A binder for this site has to manage both charge and grease. The surface, on Immunity protein 22 from Bacillota, is crowded with aspartates and glutamates, which are costly to strip of water, yet between them lie hydrophobic side chains and stretches of strand. Nobody has measured binding here: all structures and effects are computational predictions.

Target sequence: MREVEEKSYSYSNDEYLSVFVGVCKSQELLDQYLEQNYELLTEYDCIGSEFGVDFGINFYDEDFSVFIVNPNMSKDLDEVFVEAEVFDMDLLKKDYPDGLDRPYNTAIIIGRLKYEGEVKEIQNEFGYFKFLGVYPDEG

Starting binder, 68 residues: PRRYRFRRILSEEVERLLEEAGREIAKIPRESNPALIEEVLAELGLRSESQRRAGIYYLLRAIPEARQ

Here is the predicted structure of the unmutated complex.
Amino acid sequence: MREVEEKSYSYSNDEYLSVFVGVCKSQELLDQYLEQNYELLTEYDCIGSEFGVDFGINFYDEDFSVFIVNPNMSKDLDEVFVEAEVFDMDLLKKDYPDGLDRPYNTAIIIGRLKYEGEVKEIQNEFGYFKFLGVYPDEG
Amino acid sequence: PRRYRFRRILSEEVERLLEEAGREIAKIPRESNPALIEEVLAELGLRSESQRRAGIYYLLRAIPEARQ
Repeated sequence: MREVEEKSYSYSNDEYLSVFVGVCKSQELLDQYLEQNYELLTEYDCIGSEFGVDFGINFYDEDFSVFIVNPNMSKDLDEVFVEAEVFDMDLLKKDYPDGLDRPYNTAIIIGRLKYEGEVKEIQNEFGYFKFLGVYPDEG
Repeated sequence: PRRYRFRRILSEEVERLLEEAGREIAKIPRESNPALIEEVLAELGLRSESQRRAGIYYLLRAIPEARQ
């Protein structure tokens, strides 16, 4: 049974987006991980996903979200985020001037979200996922 | 490789109306939330799955701040 966490937060904020990377076997699995369950509305006043439960994010706007599994693994931010057109990569590169700590194939960008949770990385049946930072939402 | 962009499903006016409605819903015992949310979605004509999901987001965004 899925239970609502005592410290679940929305983190909704129109001025920011939150960036994550990961290793995931397929786009189908990533889509399942990020899919929000709108049927939970009746009992919990939330539309959480497995991703949201893991990171303590009560809900987010799927229309302002991008989640991509690339065919290849890479430590290069330009390669991991090659299909993402929603924010200024120069800001991300300032925080990660030597690239990523290991190869990733998965990019997750949640718009209108200022993540302030304590969970920075997760390993589960969907894969491995890591929070990179919060950046201006220009998109 | 796929190309992804943020997209807006609802007009800014509809988003504002949803947030106003959400603040009103937050004043009512939460047991009524599902029925009230459905009523607002219907009143605003948000019928497609995409419109409904977007509408629910804006309603909930206004409600969590009042859940204390």

The binder meets the target mainly through its N-terminal loop and third helix, with a smaller contact from its second helix. Every substitution is in the binder, and each step is judged against the parent sequence, the best design up to that point.

## Step 1: positions 7, 53 and 60

The substitutions are p.Arg7Glu/p.Arg53Ile/p.Leu60Ile. Arg7 makes a backbone hydrogen bond with target Asp63. In the third helix, Arg53 forms salt bridges with target Glu35 and Glu62 and rests on Tyr38, while Leu60 contacts target Leu41 and Phe59. Predicted binding is reduced, and the complex cannot be modelled reliably. Losing positive charge beside an acidic surface is a plausible cause, though the three effects cannot be separated.

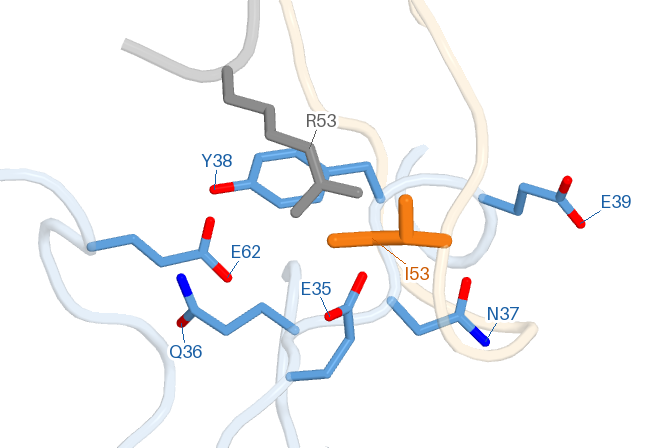
Overlay of p.Arg53Ile on the parent pose near target Glu35, Tyr38 and Glu62, with the old side chain gray, the new one orange and target residues blue. Dashes in these pictures mark polar contacts in a single prediction; the text follows the consensus of the predictions, so the two can differ.

## Step 2: position 4

In p.Tyr4Thr, the outgoing loop tyrosine only grazes target Val66, Phe67 and Val86. Predicted affinity is much higher, and this becomes the parent sequence. Thr4 sits against target Ile68 and Glu83 and bonds backbone to backbone with Glu85, while binder Arg3 gains a backbone bond with target Phe67. A small, beta-branched residue probably lets the loop lie extended along the target's strand.

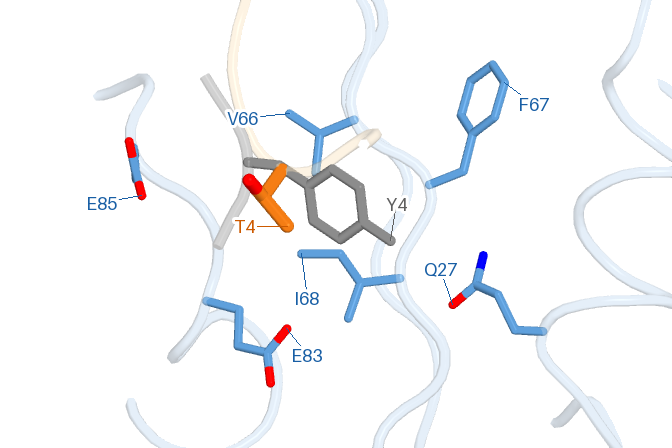
The p.Tyr4Thr site with target Phe67, Ile68, Glu83 and Glu85.

## Step 3: position 4

With p.Thr4Phe, a ring replaces the threonine that touches target Ile68, Glu83 and Glu85. The modelled interaction gets far weaker. Phe4 contacts target Val66 instead, and the backbone bonds from binder positions 3 and 4 disappear. Like the original tyrosine, it seems too bulky to let the backbones meet.

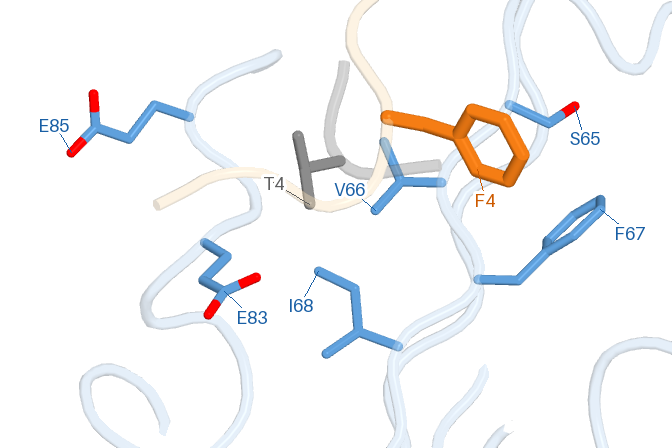
The p.Thr4Phe site with target Val66, Ile68 and Glu85.

## Step 4: position 64

Next is p.Pro64Gln, late in the third helix, where the parent's proline has no consistent partner. Predicted binding is improved, and the substitution is kept. Gln64 hydrogen-bonds to target Ser10 and lies against Phe59, although binder Arg53 loses its salt bridge with target Glu62. Glutamine's reach and amide group likely help, and removing proline may also steady the helix.

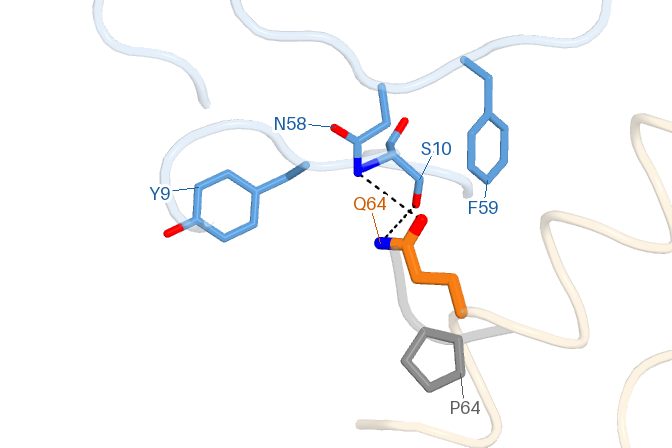
The p.Pro64Gln site with target Ser10 and Phe59.

## Step 5: positions 4, 6 and 60

This step combines p.Thr4Tyr/p.Phe6Arg/p.Leu60Asp. Thr4 holds the loop against target Ile68 and Glu85, Phe6 nestles among target residues including Leu17, Phe64, Val66, Val86 and Ile109, and Leu60 covers target Leu41 and Phe59. Predicted affinity is much lower, with no dependable placement of the binder. Each substitution is suspect: one restores the bulky ring, and the others put charges into hydrophobic contacts.

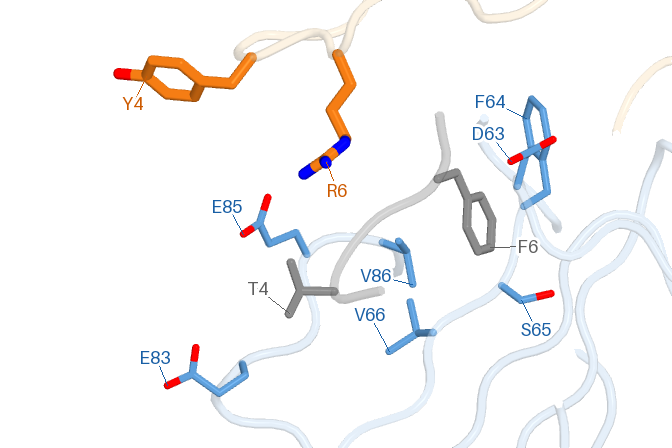
Overlay of p.Phe6Arg and p.Thr4Tyr on the parent pose near target Phe64, Val66, Glu85 and Val86.

## Step 6: positions 5, 7 and 37

In p.Arg5Lys/p.Arg7Leu/p.Ile37Glu, the original Arg5 lies against target Glu85, Arg7 makes a backbone bond and a salt bridge with target Asp63, and Ile37, in the second helix, touches target Thr42. The combination is predicted to impair binding severely, and the binder's position becomes uncertain. Removing a cation and adding an anion may both suit this acidic site poorly.

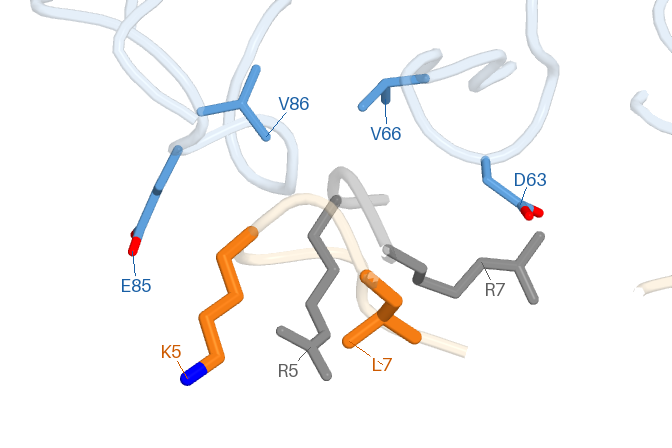
The p.Arg5Lys and p.Arg7Leu sites with target Asp63 and Glu85.

## Step 7: positions 4, 9 and 34

Here the substitutions are p.Thr4Tyr/p.Ile9Val/p.Pro34Arg. Thr4 contacts target Ile68, Glu83 and Glu85, Ile9 leans on target Asp63, and Pro34, in the second helix, meets target Glu43. Predicted binding is greatly reduced. Arg34 gains a salt bridge with target Glu43 and contacts with Glu39 and Thr42, but Val9 scarcely reaches target Asp63. Tyr4 settles on target Val66, and binder Arg3 loses its backbone bond to target Phe67. The echo of step 3 suggests that the ring is the main problem.

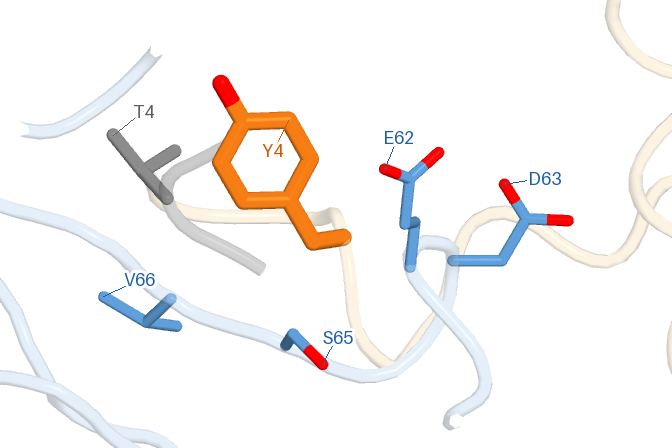
The p.Thr4Tyr site near target Ser65 and Val66, with the parent binder overlaid on the new pose.

## Step 8: positions 2, 34 and 54

The variant carries p.Arg2Pro/p.Pro34Arg/p.Ala54Ser. Arg2 only brushes target Glu83, Pro34 rests on target Glu43, and Ala54, in the third helix, hardly touches target Asp63. The modelled interaction gets stronger, so all three enter the parent sequence. Pro2 fits against target Gln27 and Ile68, Ser54 hydrogen-bonds to target Asp63, and Arg34 forms salt bridges with target Glu39 and Glu43. Binder Asn33 and Arg34 also make backbone bonds with target Thr42. Each substitution finds a suitable partner, so none can take sole credit.

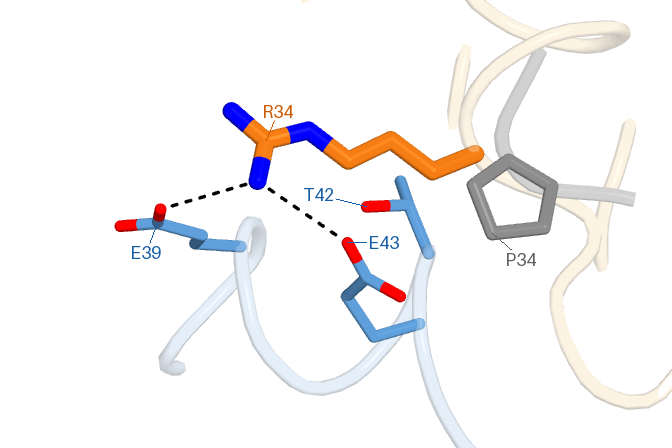
The p.Pro34Arg site with target Glu39, Thr42 and Glu43.

## Step 9: position 37

With p.Ile37Asn, an amide replaces the isoleucine that presses on target Thr42. Predicted affinity is lower. Asn37 makes little contact with that threonine, suggesting that a nonpolar side chain covers it better.

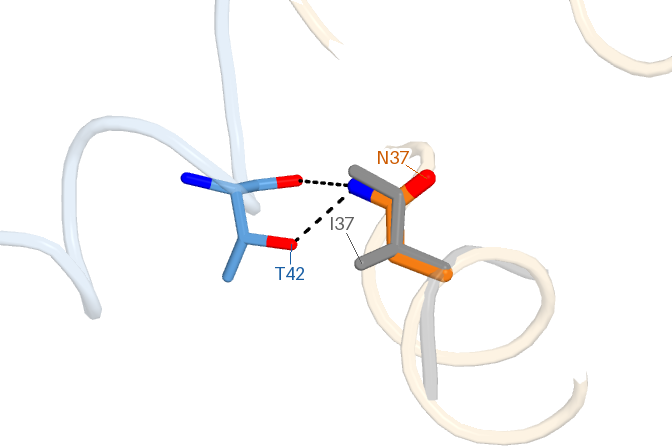
The p.Ile37Asn site with target Thr42.

## Step 10: position 60

The substitution p.Leu60His changes the residue lying on target Leu41 and Phe59. It is predicted to impair binding. His60 keeps both contacts and adds hydrogen bonds to target Asp45 and the Leu41 backbone, but binder Asn33 and Gln64 lose their bonds to target Thr42 and Ser10, respectively. The new bonds apparently do not repay a poorer fit on a hydrophobic patch.

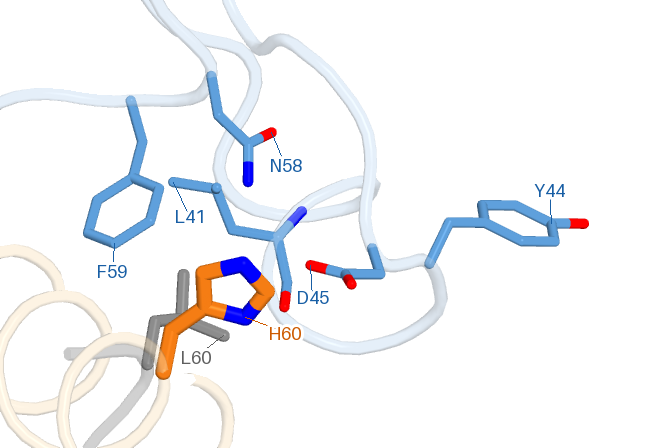
The p.Leu60His site with target Leu41, Asp45 and Phe59.

## Step 11: positions 7, 53 and 60

In p.Arg7Lys/p.Arg53Lys/p.Leu60Met, the parent's Arg7 has its backbone bond to target Asp63, Arg53 contacts target Glu35, Glu62 and Tyr38, and Leu60 touches target Leu41 and Phe59. Predicted binding is reduced. Lys7 keeps the backbone bond, and Met60 keeps leucine's partners while adding target Thr42. Lys53 stays on target Tyr38 but forms neither salt bridge. Arginine's broad guanidinium group may therefore matter beyond its charge, though the other substitutions could contribute.

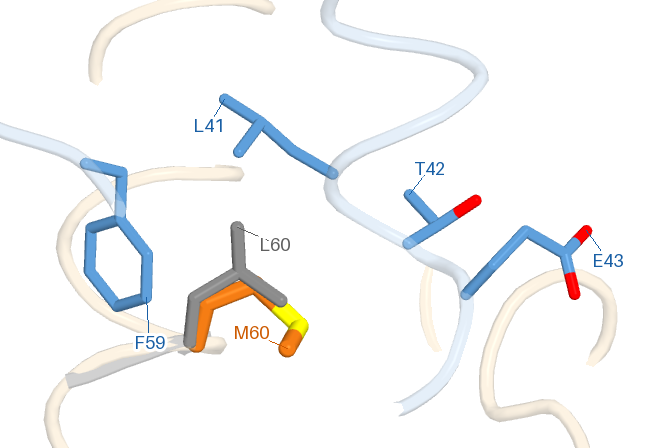
The p.Leu60Met site with target Leu41, Thr42 and Phe59.

## Step 12: position 2

For p.Pro2Val, the residue replaced lies against target Gln27 and Ile68. The modelled interaction gets weaker. Val2 retains only target Gln27, and binder Thr4 loses its backbone bond with target Glu85. Proline's rigid ring probably helps position the loop.

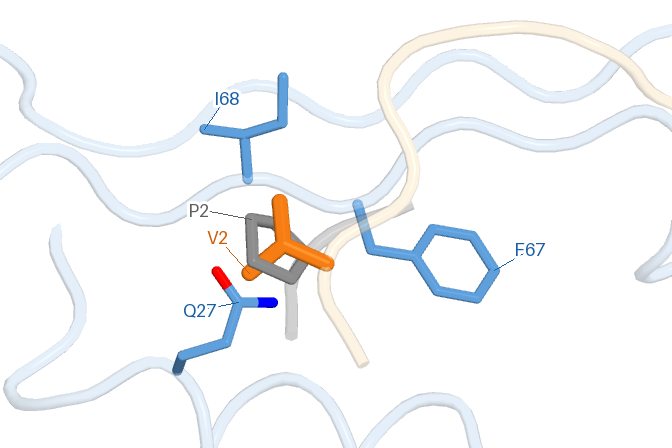
The p.Pro2Val site with target Gln27 and Ile68.

## Step 13: position 60

Now p.Leu60Ile is made alone, at the contact with target Leu41 and Phe59. Predicted affinity is lower. Ile60 touches the same residues, so the local contacts do not explain the result, although binder Arg34 loses its salt bridge to target Glu39. Leucine's shape may simply suit this helical position better than isoleucine, histidine or methionine.

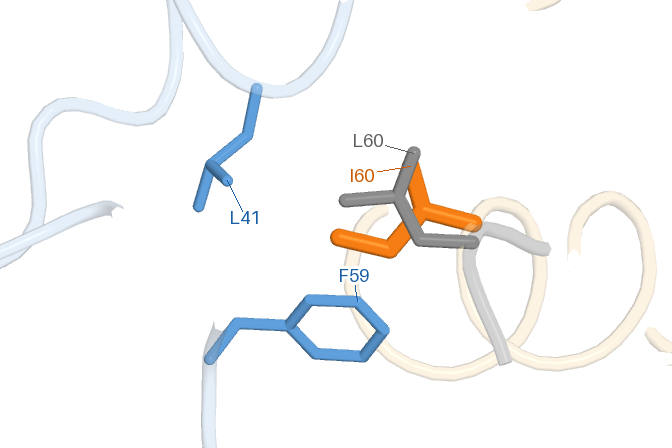
The p.Leu60Ile site with target Leu41 and Phe59.

## Step 14: position 57

The substitution p.Tyr57Phe removes the hydroxyl from a third-helix tyrosine that hydrogen-bonds to target Ser12 and lies against Phe59, Tyr60 and Asp61. Predicted binding is reduced. The ring keeps its neighbours, leaving the lost bond to target Ser12 as the likeliest cause.

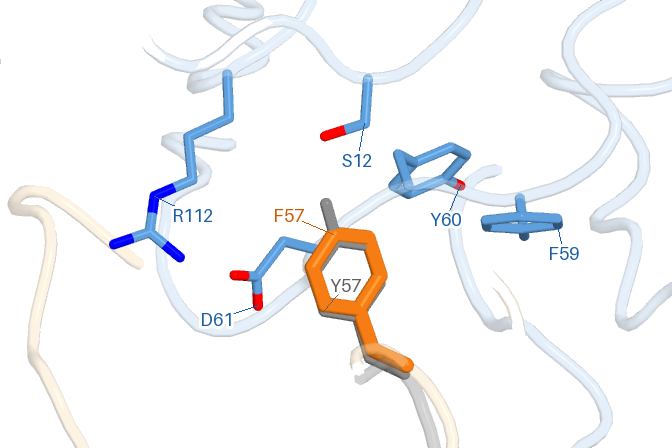
The p.Tyr57Phe site with target Ser12, Phe59, Tyr60 and Asp61.

## Step 15: positions 6, 37 and 57

This step makes p.Phe6Tyr/p.Ile37Val/p.Tyr57Phe. Phe6 fills the target's hydrophobic pocket, Ile37 touches target Thr42, and Tyr57 bonds to target Ser12. Together they are predicted to impair binding. Tyr6 hydrogen-bonds to target Asp137 but loses Leu17, Ser65, Val66 and Ile109, as though its hydroxyl draws the ring out of the pocket. Val37 still reaches target Thr42. Phe57 again lacks its hydrogen bond and is unfavorable by itself, so the cost of the other two is unclear.

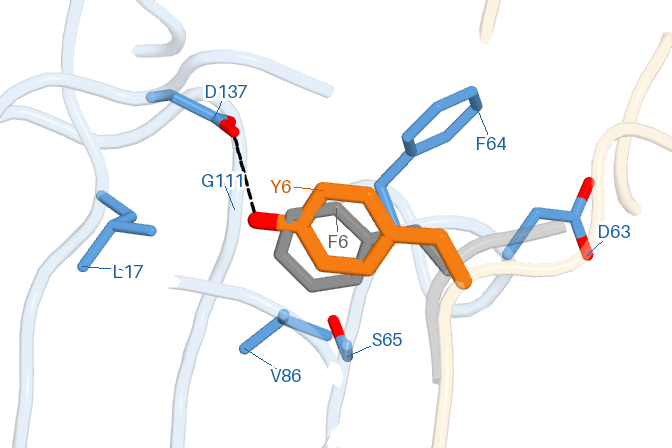
The p.Phe6Tyr site with target Leu17, Phe64, Val86 and Asp137.

## Step 16: position 56

In p.Ile56Thr, the original third-helix isoleucine spans target Tyr38 and Thr42. The modelled interaction gets weaker. Thr56 reaches only target Tyr38, and is probably too small and polar to cover this face of the target's helix.

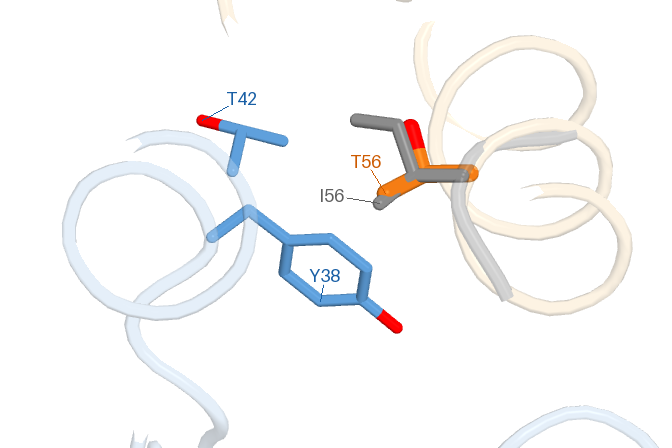
The p.Ile56Thr site with target Tyr38 and Thr42.

## Step 17: position 53

With p.Arg53Tyr, an aromatic residue replaces the arginine that lies on target Tyr38 and pairs with Glu35 and Glu62. Predicted affinity is far lower, and no trustworthy arrangement of the complex emerges. Tyrosine cannot form those salt bridges, and its ring may also fit badly. The variants with isoleucine or lysine here likewise point to a preference for arginine.

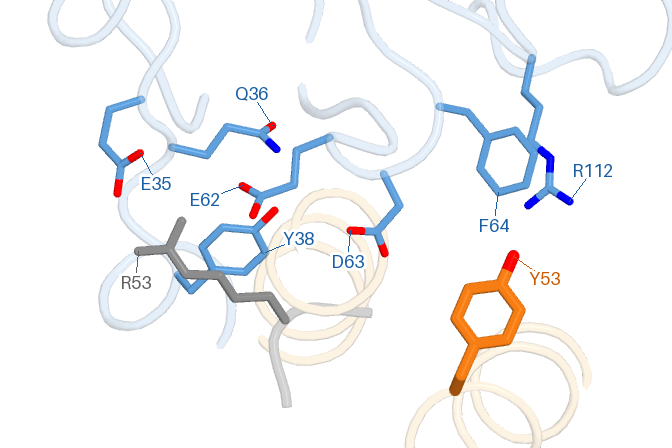
Overlay of p.Arg53Tyr on the parent pose near target Glu35, Tyr38 and Glu62.

## What the target wants

The best design is the one from step 8, carrying p.Arg2Pro/p.Tyr4Thr/p.Pro34Arg/p.Ala54Ser/p.Pro64Gln. Its interface is modelled with confidence, and its predicted binding is greatly improved over the start.

Final sequence: PPRTRFRRILSEEVERLLEEAGREIAKIPRESNRALIEEVLAELGLRSESQRRSGIYYLLRAIQEARQ

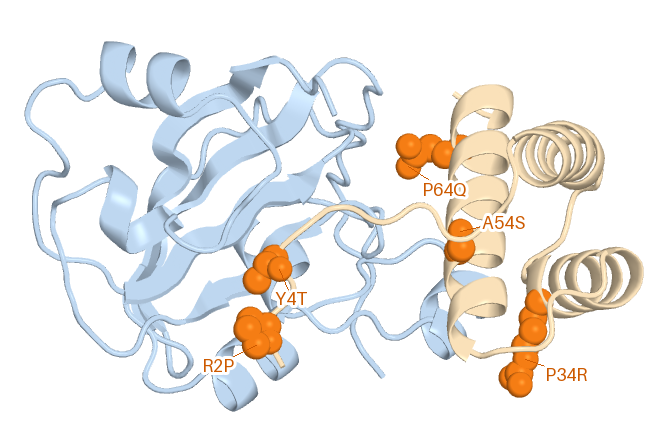
The final complex, with the target pale blue, the binder pale orange and side chains that differ from the start as orange spheres.

The predictions favor an N-terminal loop whose backbone can bond to target Asp63, Phe67 and Glu85. That means a rigid proline at binder position 2 and a compact threonine, rather than an aromatic ring, at 4. Phe6 fills the neighbouring hydrophobic pocket, though it is only ever replaced alongside other residues.

On the binder's helices, they favor nonpolar Ile37, Ile56 and Leu60 over target Tyr38, Leu41, Thr42 and Phe59. Arg53 pairs with target Glu35 and Glu62, while Tyr57 and Gln64 hydrogen-bond to target Ser12 and Ser10, respectively. Arg34 and Ser54 also meet target carboxylates, but their benefit is never isolated.

The predictions argue against giving up Arg53, dropping the hydroxyl of Tyr57, putting polar groups on the hydrophobic contacts or reshaping Leu60. Added acidic residues also look unpromising, although they appear only in combinations.